Biochemist: Which surface does this 79-residue minibinder cover on its target, a bacterial HTH domain-containing protein?

The target sequence is: MRATPIGGESAINASERRREIIEILFSRTEKVKINDLVVRFGTCRRTIRYDVEILSLTYQIGSTPGRHGGIYIDSPIHSQPRYLTPEEAAALLHMLSYIQEEDKTYLKSILRDLARIDRL

The starting binder is: SNMPEKAARVVKNMRIAHKAYKSGKISRAQYQREVRKLKREINRLIRGERRDVRRGKMSRKDARHIIAFLKILFRMLNQ

In silico complex, binder last:
């Protein structure tokens, strides 16, 4: 029998949630507990585990079981997340009005190659 | 005052250096020298922006957006 999600009342969609999870993993030097993510996003453990499985298709995510365990980026090739955060996206949008069209095209092409930008 | 324009000029200089390198007009060593110069400029702009906030010359909200943008540019140069 499948458990009904007891997700939070926020309108955050699954793609945005996964983006925030990876941001947290890249920002932390310590392991992240599944229960901390459950509390943070107002959802269930099953949903968070599924998110981690999806992210593991793209990122090297390690897991350590037990009370002192958690998930982490196992082989961080870059010091920054591959996706833009909402703050980064807002900063980019704010600055585009000051940037010439040729330079916008350059910036967008490099961002597309270096980071996956999820739909918000 | 002109911080968004200074940040936009960094983007322009990044594009110019990148295009010159990809077209073979400058060497890899010359390109890396330009990258280091751009990284120094970004750091100088971030420090200046933080100083302006501490002195009340700029709002924390506006500075946060500009600093976040500059950090994105710095990350791009690490590629």
């Amino acid at each position: 029998m499948r458990a009904t999600p007891i997700g939070g009342e926020s309108a955050i969609n699954a793609s945005e949630r996964r983006r925030e999870i990876i941001e947290i993993l890249f920002s932390r030097t310590e392991k992240v507990k599944i229960n901390d993510l459950v509390v943070r996003f107002g959802t269930c453990r099953r949903t968070i585990r599924y998110d981690v499985e999806i992210l593991s298709l793209t990122y090297q995510i390690g897991s350590t079981p037990g009370r002192h365990g958690g998930i982490y980026i196992d082989s961080p090739i870059h010091s920054q997340p591959r996706y833009l955060t909402p703050e980064e996206a807002a900063a980019l949008l704010h600055m585009l009005s000051y940037i010439q069209e040729e330079d916008k095209t350059y910036l967008k092409s490099i961002l597309r190659d270096l980071a996956r930008i999820d739909r918000l | 005052s002109n911080m968004p324009e200074k940040a936009a000029r960094v983007v322009k200089n990044m594009r110019i250096a990148h295009k010159a390198y990809k077209s073979g007009k400058i060497s890899r060593a010359q390109y890396q020298r330009e990258v280091r110069k751009l990284k120094r400029e970004i750091n100088r702009l971030i420090r200046g922006e933080r100083r302006d906030v501490r002195r009340g010359k700029m709002s924390r909200k506006d500075a946060r957006h500009i600093i976040a943008f500059l950090k994105i540019l710095f990350r791009m140069l690490n590629q």

Structural biologist: It covers a mostly helical patch, where the target's hydrophobic Leu92, Met95, Ile99 and Leu107 are flanked by acidic Glu87, Glu88, Glu102 and Asp103. The binder meets it with helices 1 and 3. All structures and binding effects here are calculated, and only experiments could confirm them. Each variant is compared with the reference, the best design so far.

Biochemist: What does Ala8Tyr do in the binder's helix 1?

Structural biologist: Ala8 rests against the target's Tyr98 and Ile99. With tyrosine, predicted affinity falls sharply. No reliable binding arrangement emerges, so I can only infer that the ring is too bulky for the space.

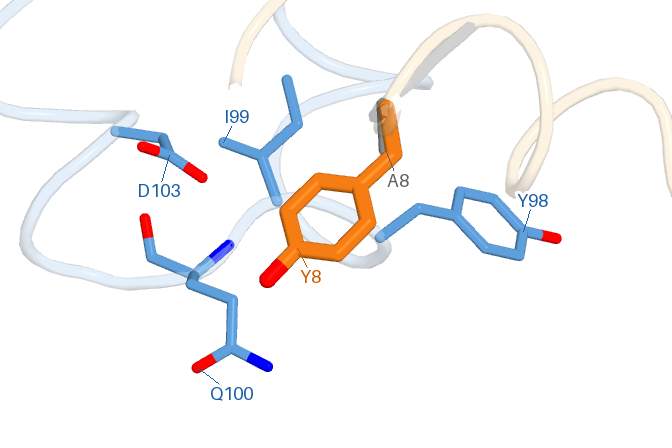
Ala8Tyr overlaid on the reference pose near target Tyr98, Ile99, Gln100 and Asp103, with the old side chain gray, the new one orange and target residues blue. Each close-up shows one of several predicted models, with close polar atoms joined by dashes; the discussion ignores those that don't recur across predictions.

Biochemist: And Ala8Leu, at the same position?

Structural biologist: It replaces the same methyl group beside the target's Tyr98 and Ile99, and predicted affinity falls, though less than with tyrosine. The binder's placement is again uncertain. Leucine suits hydrophobic neighbours chemically, so size is the likelier problem.

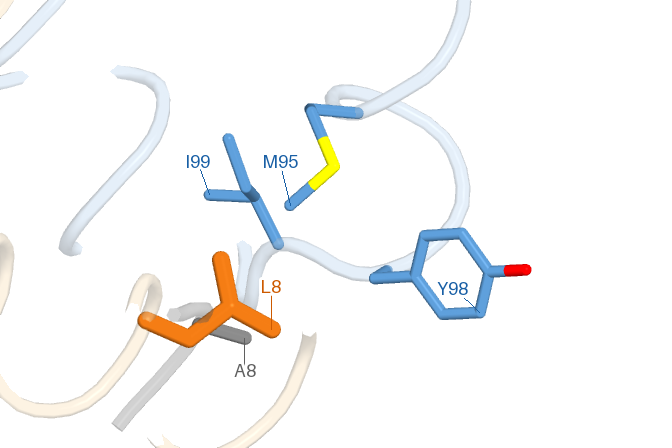
Ala8Leu beside target Met95, Tyr98 and Ile99.

Biochemist: What about Ala7Leu, next door?

Structural biologist: Ala7 only grazes the target's Met95, yet the mutation brings a steep fall in predicted affinity. There is no dependable complex to inspect. Leucine may crowd the interface or the binder's own helices; a light contact need not mean spare room.

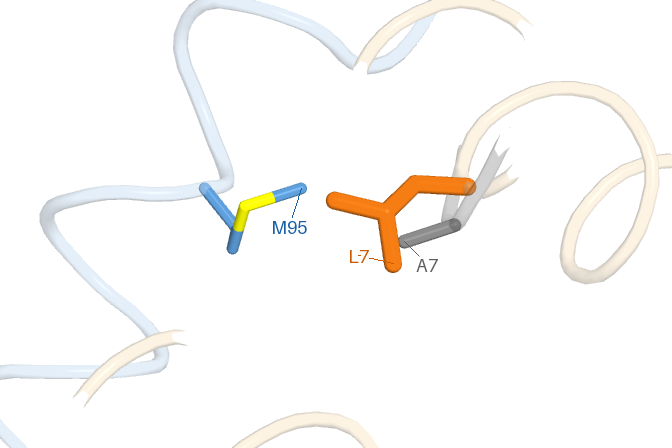
Ala7Leu superimposed on the reference pose, with target Met95.

Biochemist: How does Leu73Phe fare in helix 3?

Structural biologist: Leu73 makes marginal contact with the target's Leu107. Predicted affinity falls, and the binder cannot be placed with confidence. Perhaps a rigid ring fits this position less well than leucine does.

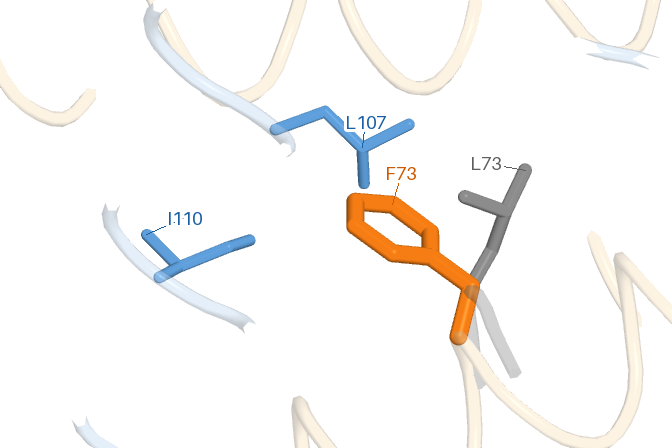
Leu73Phe near target Leu107 and Ile110.

Biochemist: What happens with Ala68Thr, on that same helix?

Structural biologist: Ala68 just brushes the target's Ala91. Predicted affinity rises, and this variant becomes the reference. Threonine sits against both Glu88 and Ala91 of the target, so it probably fills a small gap, with a hydroxyl that suits the polar surroundings.

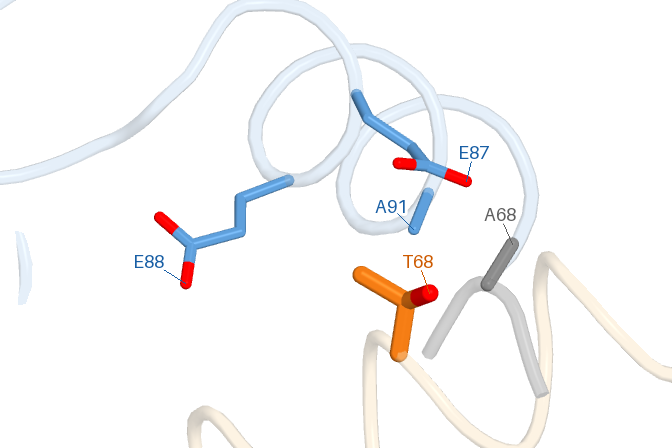
Ala68Thr with target Glu87, Glu88 and Ala91.

Biochemist: And if that residue changes again, with Thr68Lys?

Structural biologist: Compared with threonine lying against the target's Glu88 and Ala91, lysine gives a fall in predicted affinity, so Thr68 stays. Lysine keeps both contacts and adds the target's Glu87, which leaves the result unexplained. Confining a long, flexible side chain may cost more than the nearby negative charges repay.

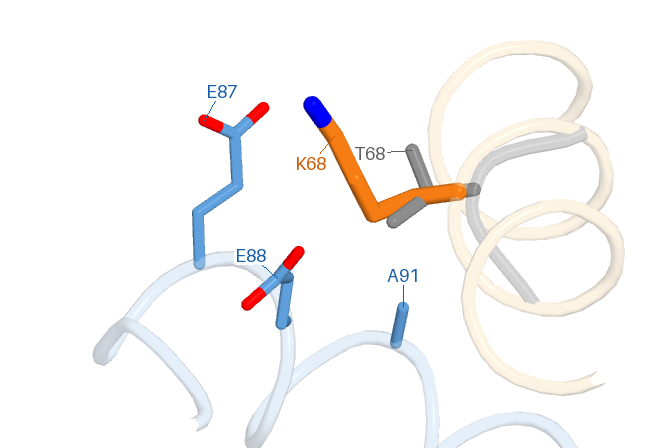
Thr68Lys with target Glu87, Glu88 and Ala91.

Biochemist: What comes of pairing Glu5Val with Ile66Val?

Structural biologist: Glu5 in helix 1 scarcely reaches the target's Tyr98, and Ile66 in helix 3 scarcely reaches its Met95. Predicted affinity is about level, so the reference stands. Both valines make equally faint contacts, while the binder's Ile72 loses touch with the target's Leu84. Both mutated positions seem peripheral, although opposing effects could cancel.

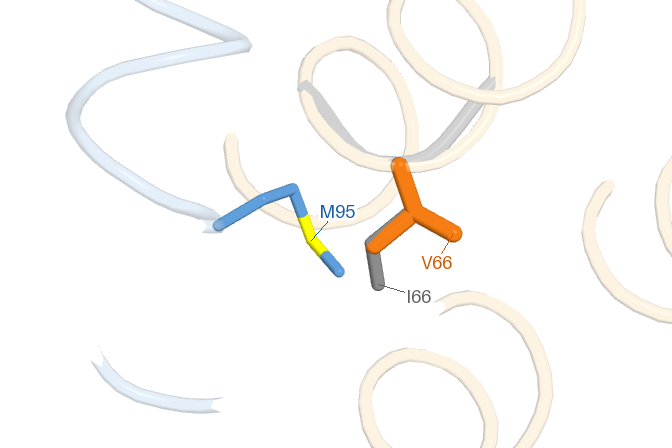
Ile66Val near target Met95, with the earlier binder overlaid on the new pose.

Biochemist: Suppose Ile66Val comes with Met76Ala instead?

Structural biologist: Ile66 has that faint contact with the target's Met95, while Met76, late in helix 3, lies against its Leu107, Ile110 and Leu111 in the reference. Predicted affinity rises, and both mutations are carried forward. Val66 still grazes Met95, and Ala76 only skims the target's Ile110 and Leu114. The binder's Thr68 gains contact with target Glu87, and its Ile72 again loses target Leu84. Smaller side chains may let the helix settle better, but neither mutation appears alone, so neither can take the credit.

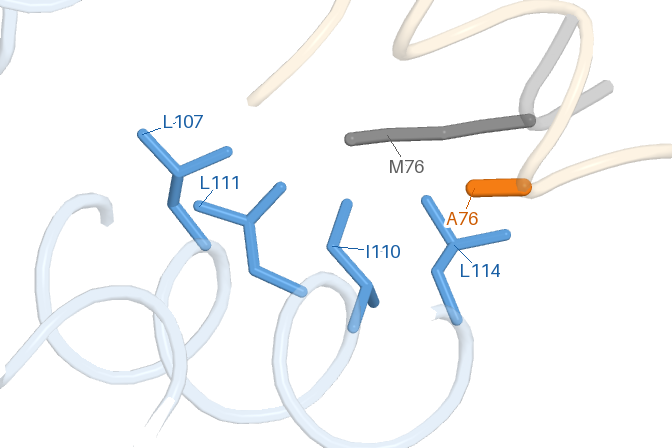
Met76Ala among target Leu107, Ile110, Leu111 and Leu114.

Biochemist: How does Ala7Leu behave in this new reference?

Structural biologist: Ala7 is still at the edge of the target's Met95, and predicted affinity again falls steeply, with no trustworthy arrangement of the pair. Whatever disfavors leucine here apparently survives the changes in helix 3.

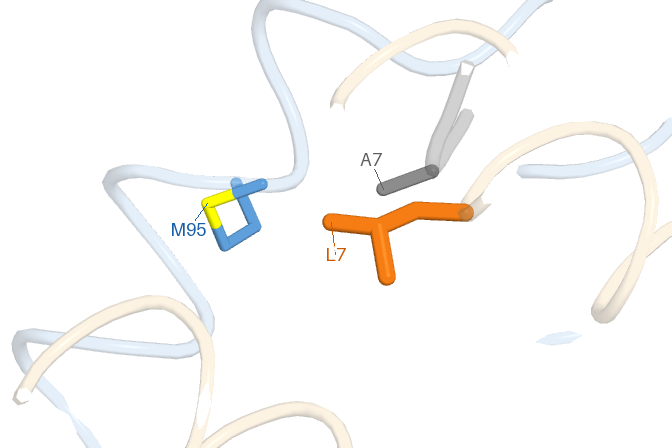
Ala7Leu beside target Met95.

Biochemist: What about Met14Ile, further along helix 1?

Structural biologist: Met14 leans on the target's Tyr106. With isoleucine, predicted affinity falls. The contact persists, so its loss cannot be the reason. Flexible methionine may follow the ring more closely, and isoleucine, which branches near the backbone, is generally less favorable in a helix.

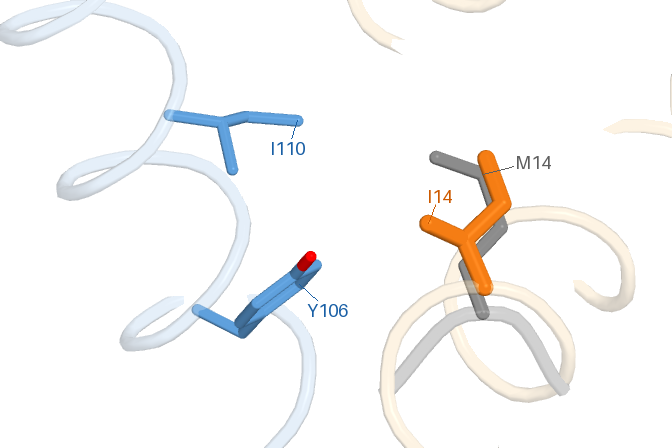
Met14Ile with target Tyr106 and Ile110.

Biochemist: What does an aromatic ring do, in Ala7Phe?

Structural biologist: Replacing the alanine that brushes the target's Met95 again produces a large fall in predicted affinity. The binding geometry is unresolved, but leucine and phenylalanine together suggest that position 7 has little room.

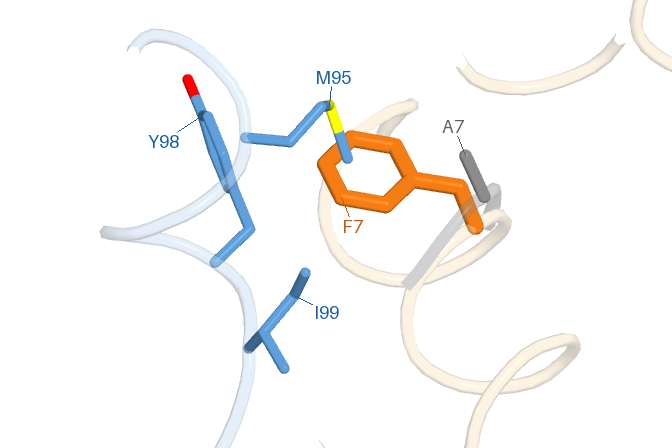
Ala7Phe placed on the reference pose, near target Met95, Tyr98 and Ile99.

Biochemist: And Phe69Ile, in helix 3?

Structural biologist: Phe69 nestles among the target's Leu92, Met95, Ile99 and Leu107. Predicted affinity falls a long way. Isoleucine keeps Leu92 and Met95 and picks up Ala91, but misses Ile99 and Leu107. Elsewhere, the binder's Pro4, Ala8 and His65 lose target Met95, Tyr98 and Ala90, respectively, while its Val11 and Arg15 gain packing against Leu107 and Asp103. The ring probably spans a hydrophobic patch that isoleucine cannot, helping to seat both helices.

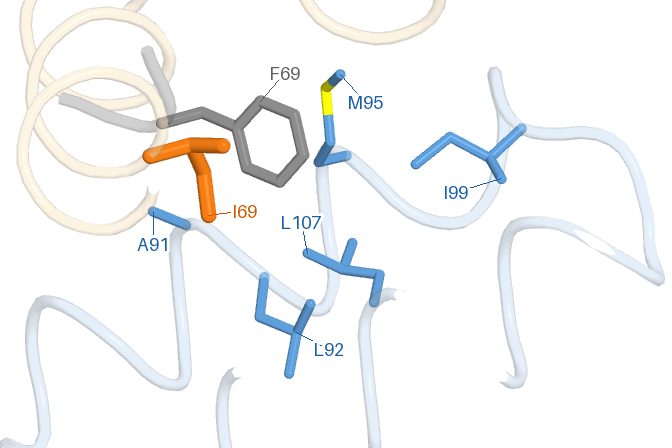
Phe69Ile amid target Ala91, Leu92, Met95, Ile99 and Leu107.

Biochemist: How do Ala8Gly and Phe69Val do together?

Structural biologist: In the reference, Ala8 touches the target's Tyr98, and Phe69 occupies that same hydrophobic patch. Predicted affinity falls heavily, and no convincing complex results. Valine may leave a cavity and glycine may loosen helix 1, but their effects cannot be separated.

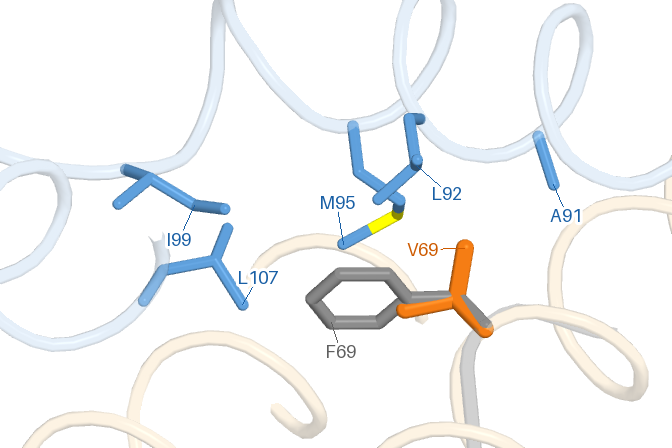
Phe69Val overlaid on the reference pose, with target Ala91, Leu92, Met95, Ile99 and Leu107.

Biochemist: What is the effect of Asp62Leu?

Structural biologist: Asp62, in helix 3, has only a glancing contact with the target's His94. Predicted affinity holds roughly steady, and the aspartate stays. Leucine does lie more fully against His94, but the spot may be too exposed for that packing to add much.

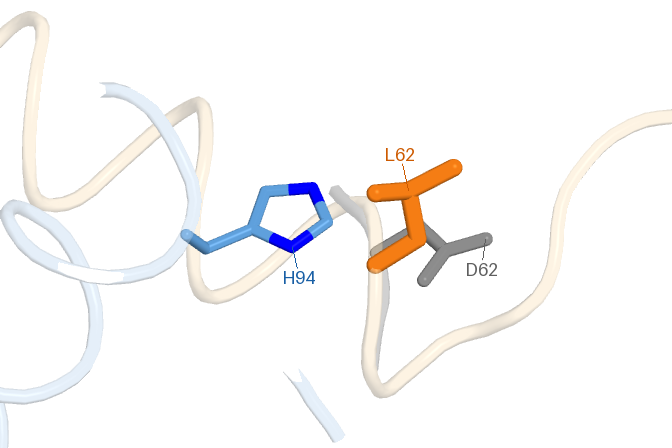
Asp62Leu next to target His94.

Biochemist: And Leu73Tyr?

Structural biologist: Leu73 still hardly meets the target's Leu107. Here predicted affinity falls. Tyrosine presses on Leu107, but the binder shifts: its His65, Thr68 and Phe69 lose target Ala90, Glu87 and Ile99, respectively, while its Arg15 gains packing on Asp103. Taken with phenylalanine, this suggests that a ring here disturbs the wider fit.

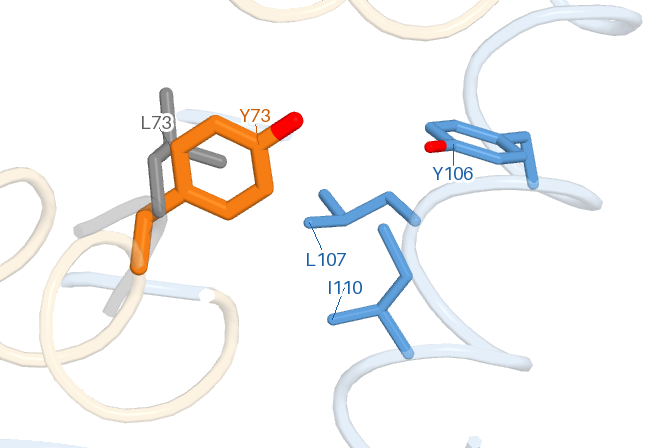
Leu73Tyr near target Tyr106, Leu107 and Ile110, with the earlier binder superimposed on the new pose.

Biochemist: What does Val11Leu do in helix 1?

Structural biologist: Val11 rests on the target's Asp103. Predicted affinity rises sharply, making this variant the reference. Leucine retains Asp103 and also reaches the target's Ile99, Tyr106 and Leu107. Its extra length probably fills hydrophobic space adjoining the patch under the binder's Phe69, and leucine also favors a helix more than valine does.

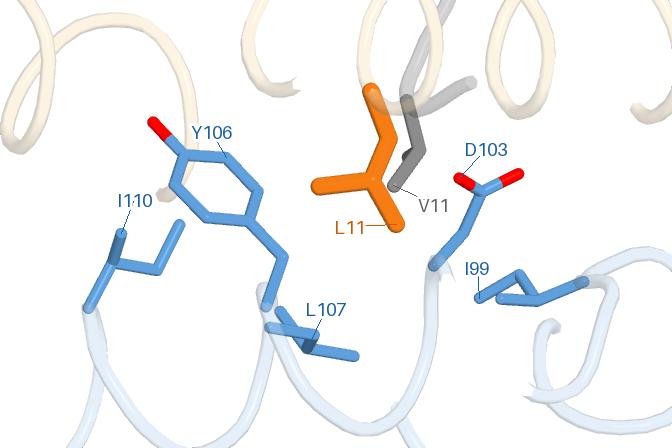
Val11Leu among target Ile99, Asp103, Tyr106, Leu107 and Ile110.

Biochemist: Which design ranks highest overall?

Structural biologist: That one, carrying Val11Leu, Ile66Val, Ala68Thr and Met76Ala. Its predicted affinity is far above that of the starting binder, and its interface is modelled with confidence.

Its sequence is: SNMPEKAARVLKNMRIAHKAYKSGKISRAQYQREVRKLKREINRLIRGERRDVRRGKMSRKDARHVITFLKILFRALNQ

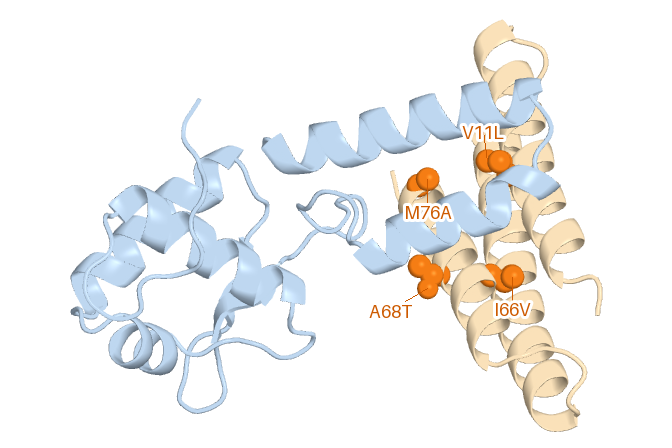
The whole final complex, with the target pale blue, the binder pale orange and the side chains that differ from the start as orange spheres.

Biochemist: So what does this target want from a binder?

Structural biologist: The predictions favor a hydrophobic centre, with leucine at binder position 11 and phenylalanine at 69 sharing the target's Ile99 and Leu107, and methionine at 14 against its Tyr106. Around that centre, polar residues meet the acidic edges. In the final model, the binder's compact Thr68 hydrogen-bonds to target Glu87. Salt bridges join binder Lys12 to target Asp103, Arg15 to Glu102 and Asp103, and Arg75 to Glu88, though no variant tests those three positions.

The predictions also favor small side chains in places: alanine at binder positions 7 and 8, and valine at 66 together with alanine at 76. They argue against bulk at 7 or 8, aromatic rings at 73, lysine at 68, isoleucine at 14, and a shorter, branched side chain in place of the ring at 69.